Designing an antibody against a YolD-like protein

The target is a YolD-like family protein from Paenibacillaceae.

Target sequence: MGQPIYTTLKPVFDAGVLYPGRAVRLGGYSEEGEKLEGIYLIRGCKYEHLVLIDHYGTTITVHIDDVLRHDPYARTIITPLEG

Starting Fv, with heavy (HC) and light (LC) chains each numbered sequentially: VH: QVQLPESGPRLVKPSETLSLTCSVSGESISSSNNKWTWIRQHPGKGLEWIGNIDYYEYTIYSPSLKTRLTISIDTSKNQFYLRLNSATAADTAVYYCARLRKIRSANGYIHDAMDVWGQGTTVTVSS VL: DIVMTQSPLSLPVTPGEPASISCRSSQSLDLLDLPAKLDWYLQKPGQSPQLLIYLVSNRFSGVPDRFSGSGSGTYFTLKISRVEAEDVGVYYCMQSLQRPPTFGQGTKVEIK

The predicted pose of the binder on its target:
């Protein structure tokens, strides 16, 4: 089961799925090394980055290479929630 | 006082493996606030980022080097390592290790920056 | 890879005078309204690089307030309001938005 990304010449986040204001469940770790657990809101995406905000107003980023890489401790998992 | 001395052979023959050690002193290498980075400086070309590793052994490699590159960490020795296979003259450089420290901005945005660097070690790859 | 281009490459200065170094990226470093991941490092003669400015304009701990940074998009500037002898060395900008992080080629500041 793939994550909400496209694999082309260069992988990108699927903005049709990961649009601003949509809720997603995150697991793993952010680009900055923050443990990701729970529900986050999408702020937007550009290039190789997805920008999100948590319940406390903290902005985090997710790099697409971290989503593609299979590593249980460092892998970032994005599960869009149904609206 | 955090220090990051680099060590390893100063001369490497072409086709052999370039191997370096960064010894972290003054703090534990196991901090979740840090990543551990290798950078090199070529004569006349400036600085080049090689890659980093965190406490959980998650690595990020320079795309141009990744097929030859391994970065590893040994928390019991408080060290992390650079291994670059199939060395060529283009790998001649001063090699630095650096601490990539998590910095939290006023708006909660988190950034990483290299706030502590080792003294550098010169590696020459000579035929 | 994002190419970072610095200007000038050599900057002779007189102590007490201002200095300005520019850094241009081959692609915009804008990511929504977030501060750009653009840092400045100084490598003094015979020393390792040291962090000077992070996220465009934030002075790292212990950095004198005569250093300031600004910019957005593809164009960034480091300014020294009054150069002192201890400010000589090579200044590097670095972007860490796209992987790999990349440095500018450096600007050598020296006393003339």
């Amino acid at each position: 089961m793939g994550q909400p990304i496209y694999t082309t010449l260069k992988p990108v986040f699927d903005a049709g799925v990961l649009y601003p204001g949509r809720a997603v469940r995150l697991g793993g770790y952010s680009e900055e090394g923050e443990k990701l657990e729970g529900i986050y809101l999408i702020r937007g995406c550009k290039y190789e980055h997805l920008v999100l905000i948590d319940h406390y107003g903290t902005t985090i980023t997710v790099h697409i290479d971290d989503v593609l890489r299979h590593d249980p401790y460092a892998r970032t998992i994005i599960t869009p929630l149904e609206g | 006082q955090v220090q990051l001395p680099e060590s390893g052979p100063r001369l490497v023959k072409p086709s052999e493996t370039l191997s370096l050690t960064c010894s972290v002193s003054g703090e534990s290498i196991s901090s979740s606030n840090n990543k551990w980075t290798w950078i090199r400086q070529h004569p006349g070309k400036g600085l080049e980022w090689i890659g980093n590793i965190d406490y959980y052994e998650y690595t990020i490699y320079s795309p141009s080097l990744k097929t030859r590159l391994t970065i590893s960490i040994d928390t019991s020795k408080n060290q992390f390592y650079l291994r670059l296979n199939s060395a060529t003259a283009a790998d001649t450089a001063v090699y630095y290790c650096a601490r990539l420290r998590k910095i939290r901005s006023a708006n909660g945005y988190i950034h990483d920056a290299m706030d502590v660097w080792g003294q550098g070690t010169t590696v020459t790859v000579s035929s | 890879d994002i190419v970072m281009t610095q200007s000038p490459l050599s900057l002779p200065v007189t102590p007490g005078e201002p200095a300005s170094i520019s850094c241009r990226s081959s692609q915009s470093l804008d990511l929504l309204d977030l501060p750009a991941k653009l840092d400045w490092y100084l490598q003094k003669p015979g020393q390792s690089p040291q962090l000077l400015i992070y996220l465009v304009s934030n002075r790292f701990s212990g950095v004198p307030d005569r250093f300031s940074g600004s910019g957005s998009g593809t164009y960034f500037t480091l300014k020294i309001s009054r150069v002192e002898a201890e400010d000589v060395g090579v200044y590097y900008c670095m972007q860490s938005l796209q992987r790999p992080p990349t440095f500018g080629q450096g600007t050598k500041v020296e006393i003339k």

All structures and binding effects here are computed estimates, and none has been checked by experiment.

LC Asp33 forms a salt bridge with target Arg43, while LC Leu97 rests against target His49 and hydrogen-bonds to it through the backbone. What do LC Asp33Gln and LC Leu97Ile do together? Predicted affinity falls. The isoleucine keeps the backbone bond and meets target Tyr47, but the neutral glutamine only grazes Arg43, and the pose shifts. The missing charge pair may be responsible, though neither mutation is isolated.

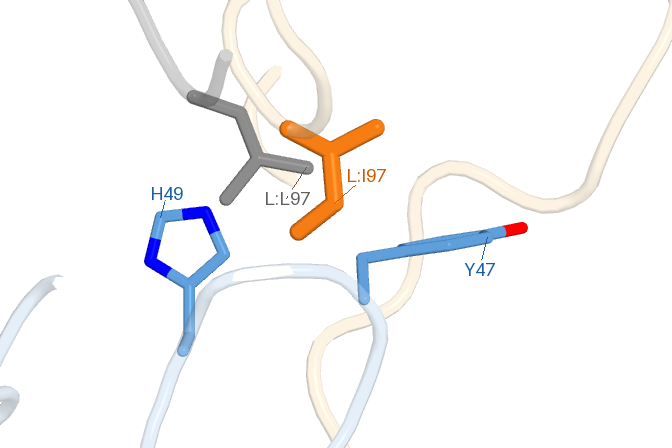
LC Leu97Ile near target Tyr47 and His49, with the old side chain gray, the new one orange and target residues blue. Dashes in these pictures mark polar contacts in a single prediction; only those that persist from model to model count as bonds in the text.

How does LC Asp33Phe fare alone, putting a ring in place of that same partner of target Arg43? The modelled interface deteriorates sharply. No reliable pose emerges, so new contacts cannot be described. Both replacements remove the negative charge, suggesting that Arg43 needs an acidic partner.

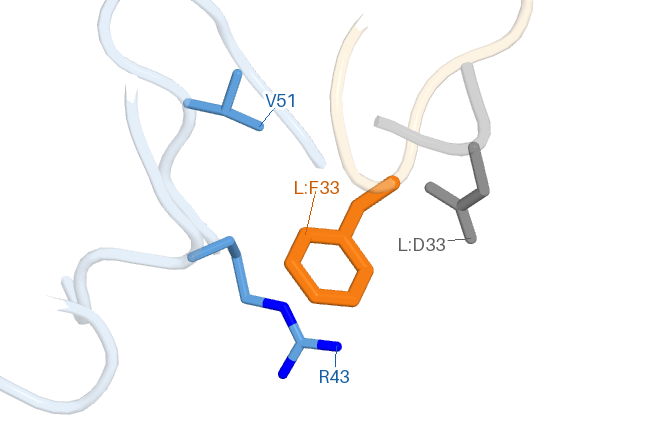
LC Asp33Phe near target Arg43 and Val51.

HC Tyr56 lies against target Tyr29, and LC Arg99 bridges target Glu31 and Asp66 while touching His63. What follows from HC Tyr56Asn with LC Arg99Lys? Predicted affinity falls. In a shifted pose, the asparagine meets target Asp71 and the lysine pairs with target Asp65. Lysine may be unable to span two acids as arginine's broad tip does, but either mutation could contribute.

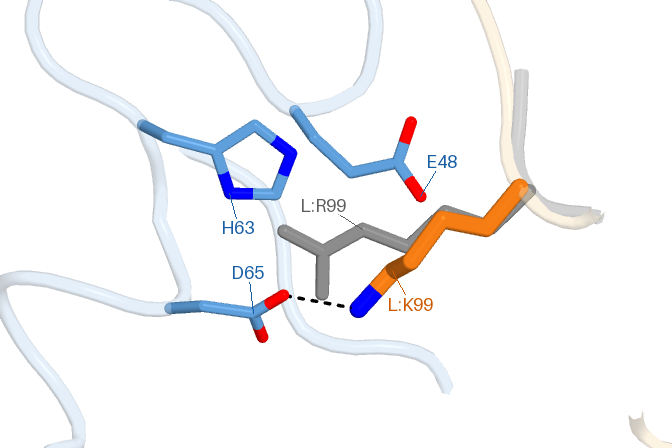
LC Arg99Lys near target Glu48, His63 and Asp65, with the earlier binder overlaid on the new pose.

HC Gly108 only brushes target Thr58 and Thr59. What happens with HC Gly108Asn? The modelled interface improves, making this the running best. The asparagine hydrogen-bonds to target Thr58 and the backbone of Gly57, nestles against Thr58, and forms a backbone-to-backbone bond with Thr59. A small polar side chain seems well suited to this strand's available bonding groups.

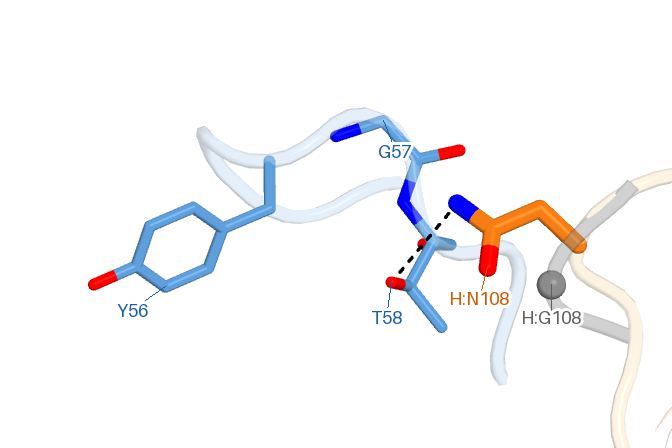
HC Gly108Asn near target Tyr56, Gly57 and Thr58.

What does HC Tyr56Arg make of the contact with target Tyr29? Predicted affinity falls below the running best. The arginine still reaches Tyr29, but neighboring HC Tyr58 loses its packing against target Asp66, and HC Thr59 loses a hydrogen bond to target Arg69. Positive charge may be unwelcome so near target Arg75.

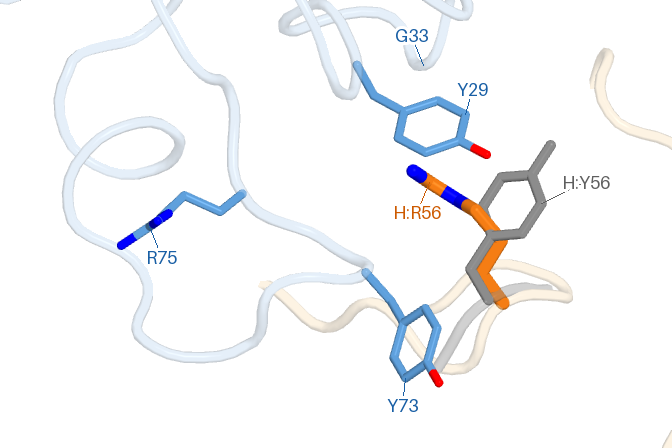
HC Tyr56Arg near target Tyr29, Gly33, Tyr73 and Arg75.

HC Ile110 leans on target Glu32 and Glu34. How does HC Ile110Phe compare? Predicted affinity holds about steady, so isoleucine stays. The ring keeps both contacts and reaches target Thr58, while HC Asn108 loses its hydrogen bonds to target Gly57 and Thr58. The gain and losses may cancel.

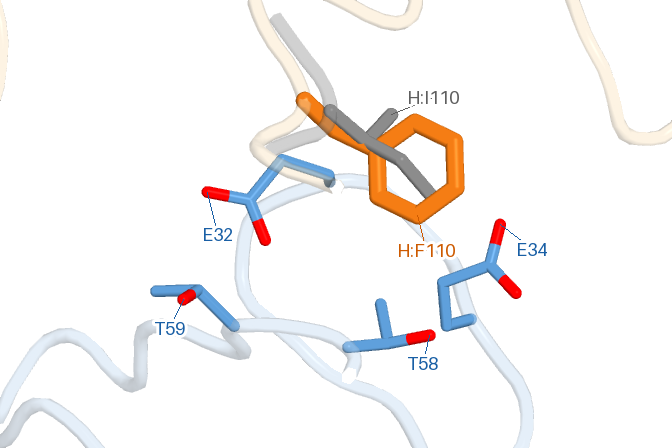
HC Ile110Phe near target Glu32, Glu34, Thr58 and Thr59.

With HC Tyr56 against target Tyr29 and LC Lys37 paired with target Glu32, what comes of HC Tyr56Leu plus LC Lys37Arg? Predicted affinity rises, and both join the running best. Leucine preserves the Tyr29 contact, while arginine bridges target Glu31 and Glu32 and hydrogen-bonds to Thr61. That wider network is a plausible cause, although the credit belongs to the pair.

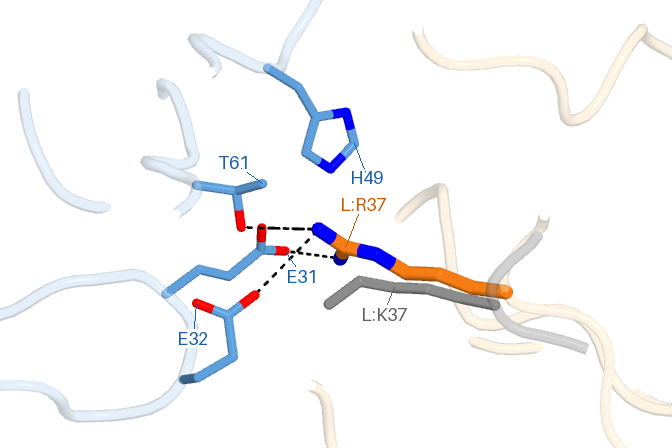
LC Lys37Arg near target Glu31, Glu32, His49 and Thr61.

LC Arg37 now engages target Glu31, Glu32 and Thr61. What is the effect of LC Arg37Leu? Predicted affinity falls steeply. Leucine rests on target His49 instead, and the binder shifts. Lacking both charge and hydrogen-bonding groups, it probably cannot hold the acidic loop.

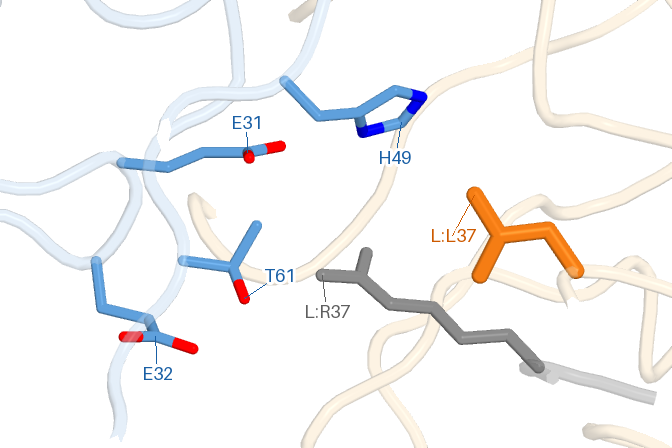
LC Arg37Leu near target Glu31, Glu32, His49 and Thr61.

HC Asp112 makes only glancing contact with target Glu32. Where does HC Asp112Leu lead? The modelled interface improves, and the mutation enters the running best. Leucine settles against Glu32 and HC Lys102 gains a hydrogen bond to the backbone of target Gly33, although LC Arg37 loses its Glu32 bridge and HC Asn108 its bond to target Gly57. Removing a negative charge beside an acidic loop likely relieves repulsion.

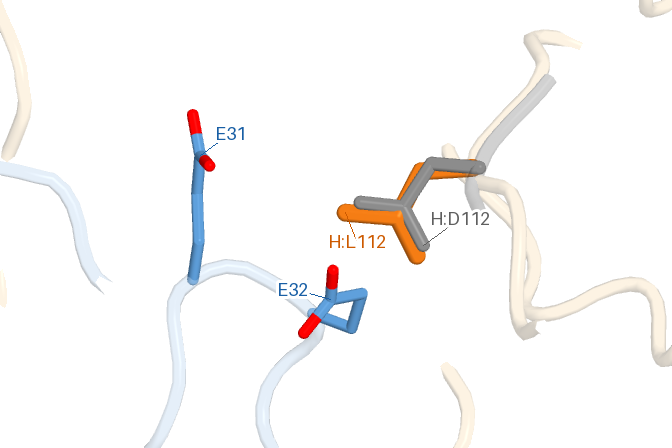
HC Asp112Leu near target Glu31 and Glu32.

HC Asp54 forms a salt bridge with target Arg75, and HC Tyr109 sits on target Thr59. What do HC Asp54Arg and HC Tyr109Lys bring? Predicted affinity is essentially unchanged, and neither is kept. Lysine maintains the Thr59 contact, while arginine gives up the bridge and meets target Tyr29, which HC Leu56 leaves. The bridge may be dispensable, or other changes may mask its loss.

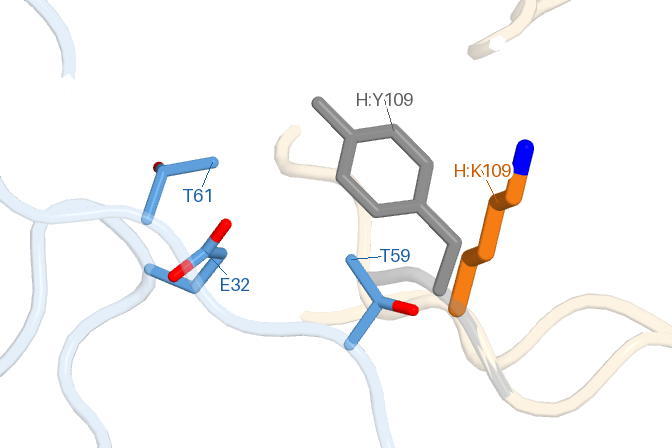
HC Tyr109Lys near target Glu32, Thr59 and Thr61.

In the running best, LC Arg37 holds target Glu31 and Thr61. How does LC Arg37Thr perform? The modelled interface deteriorates. Threonine finds no lasting contact with the target. Taken with the leucine result, this suggests that the position needs reach and positive charge, which a short polar group cannot supply.

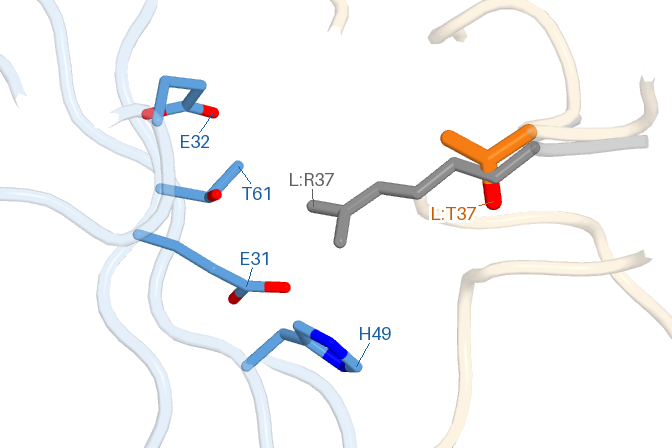
LC Arg37Thr near target Glu31, Glu32, His49 and Thr61.

Returning to HC Ile110, still against target Glu32 and Glu34, what does HC Ile110Tyr do? Predicted affinity falls. Like phenylalanine, tyrosine adds target Thr58, but HC Lys102 lets go of target Gly33 and HC Thr59 loses its backbone bond to target Arg69. Rings here appear to disturb other contacts. The hydroxyl might explain the difference between the two, but the surrounding design has also changed.

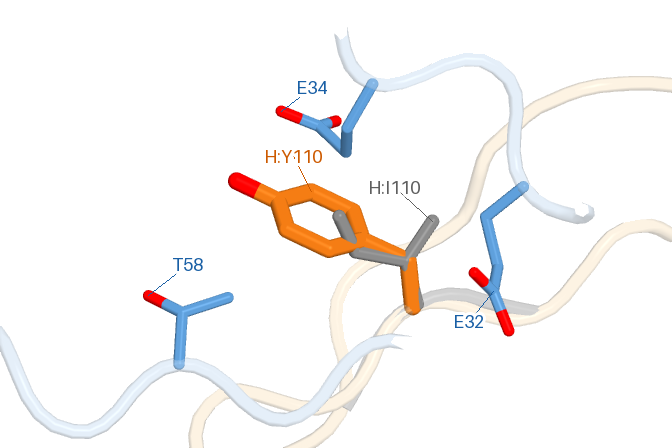
HC Ile110Tyr near target Glu32, Glu34 and Thr58.

LC Asp30 makes a backbone hydrogen bond with target Lys46, and LC Leu31 covers target His49 and Val51. What results from LC Asp30Asn with LC Leu31Pro? The modelled interface deteriorates. Asparagine has no stable partner, and proline touches only His49. Proline's short, rigid ring may reshape the loop, though the lost charge could matter too.

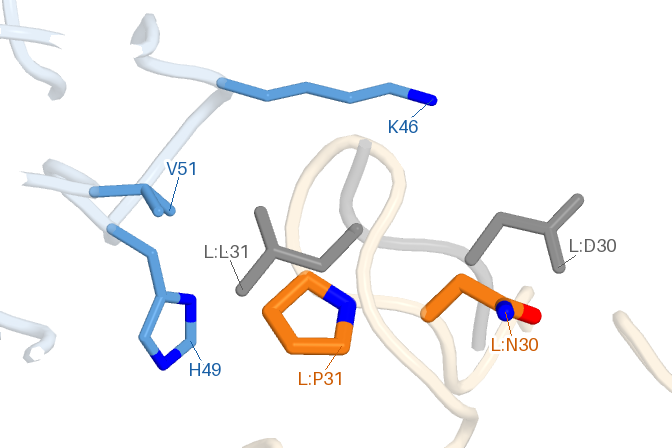
LC Asp30Asn and LC Leu31Pro near target Lys46, His49 and Val51.

HC Leu112 rests on target Glu32. What changes with HC Leu112Ser? Predicted affinity stays about level, and leucine is retained. Serine scarcely reaches Glu32, so the earlier gain probably owes more to removing aspartate's charge than to leucine's packing.

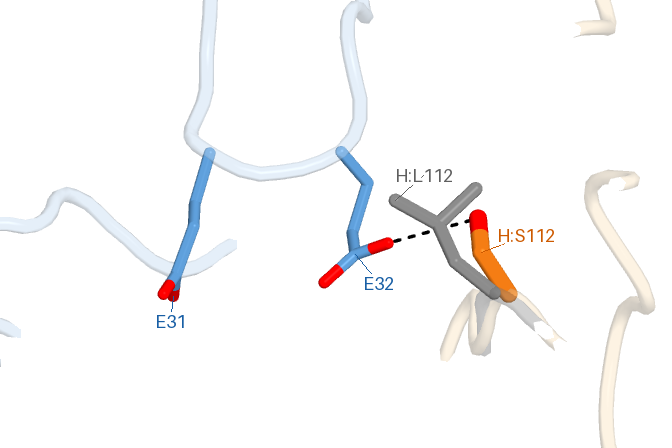
HC Leu112Ser near target Glu31 and Glu32.

LC Ser28 just skims target Lys46. What does LC Ser28Thr offer? The modelled interface is about as good as before, so serine stays. Threonine is equally distant from Lys46, suggesting a peripheral position. HC Leu56 gains a backbone hydrogen bond with target Tyr73, without evident benefit.

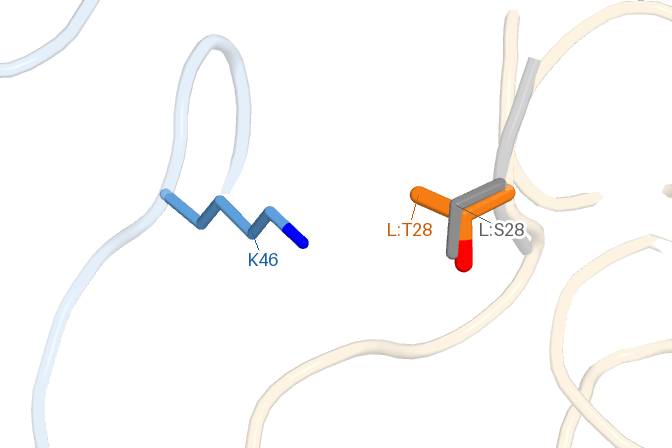
LC Ser28Thr near target Lys46.

The overall best design carries HC Tyr56Leu, HC Gly108Asn, HC Asp112Leu and LC Lys37Arg. Its predicted affinity is far above the starting design's, and its interface is modelled with confidence.

Final sequence: VH: QVQLPESGPRLVKPSETLSLTCSVSGESISSSNNKWTWIRQHPGKGLEWIGNIDYLEYTIYSPSLKTRLTISIDTSKNQFYLRLNSATAADTAVYYCARLRKIRSANNYIHLAMDVWGQGTTVTVSS VL: DIVMTQSPLSLPVTPGEPASISCRSSQSLDLLDLPARLDWYLQKPGQSPQLLIYLVSNRFSGVPDRFSGSGSGTYFTLKISRVEAEDVGVYYCMQSLQRPPTFGQGTKVEIK

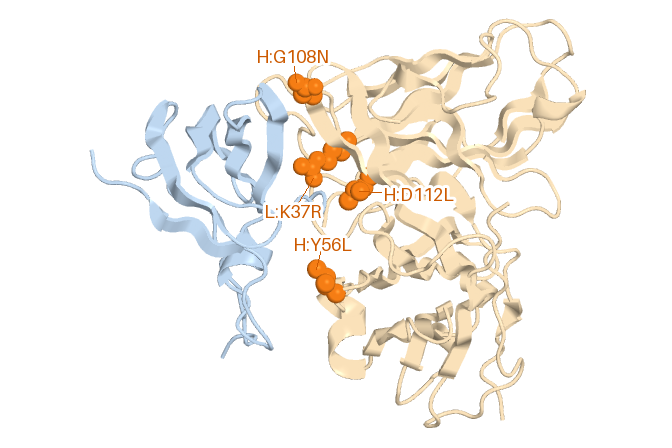
The final complex, with the target pale blue, the binder pale orange and side chains that differ from the start shown as orange spheres.

The predictions favor a binder that matches this target's charges patch by patch. The acidic loop spanning target Glu31 to Glu34 is best met by long, positive side chains: LC Arg37, LC Arg99, which also reaches target Asp66, and HC Lys102. Beside that loop, HC position 112 does better uncharged, whether leucine or serine. Target Arg43 calls for the acidic LC Asp33.

Elsewhere, the models favor asparagine at HC position 108 along target Gly57 to Thr59, and a nonpolar residue such as HC Leu56 against target Tyr29. They retain the LC leucines around target His49 and Val51, and HC Tyr58 and Thr59 by target Asp66 and Arg69. They argue against neutralizing LC positions 33 or 37, placing arginine at HC position 56 or tyrosine at HC position 110, and combining asparagine and proline at LC positions 30 and 31.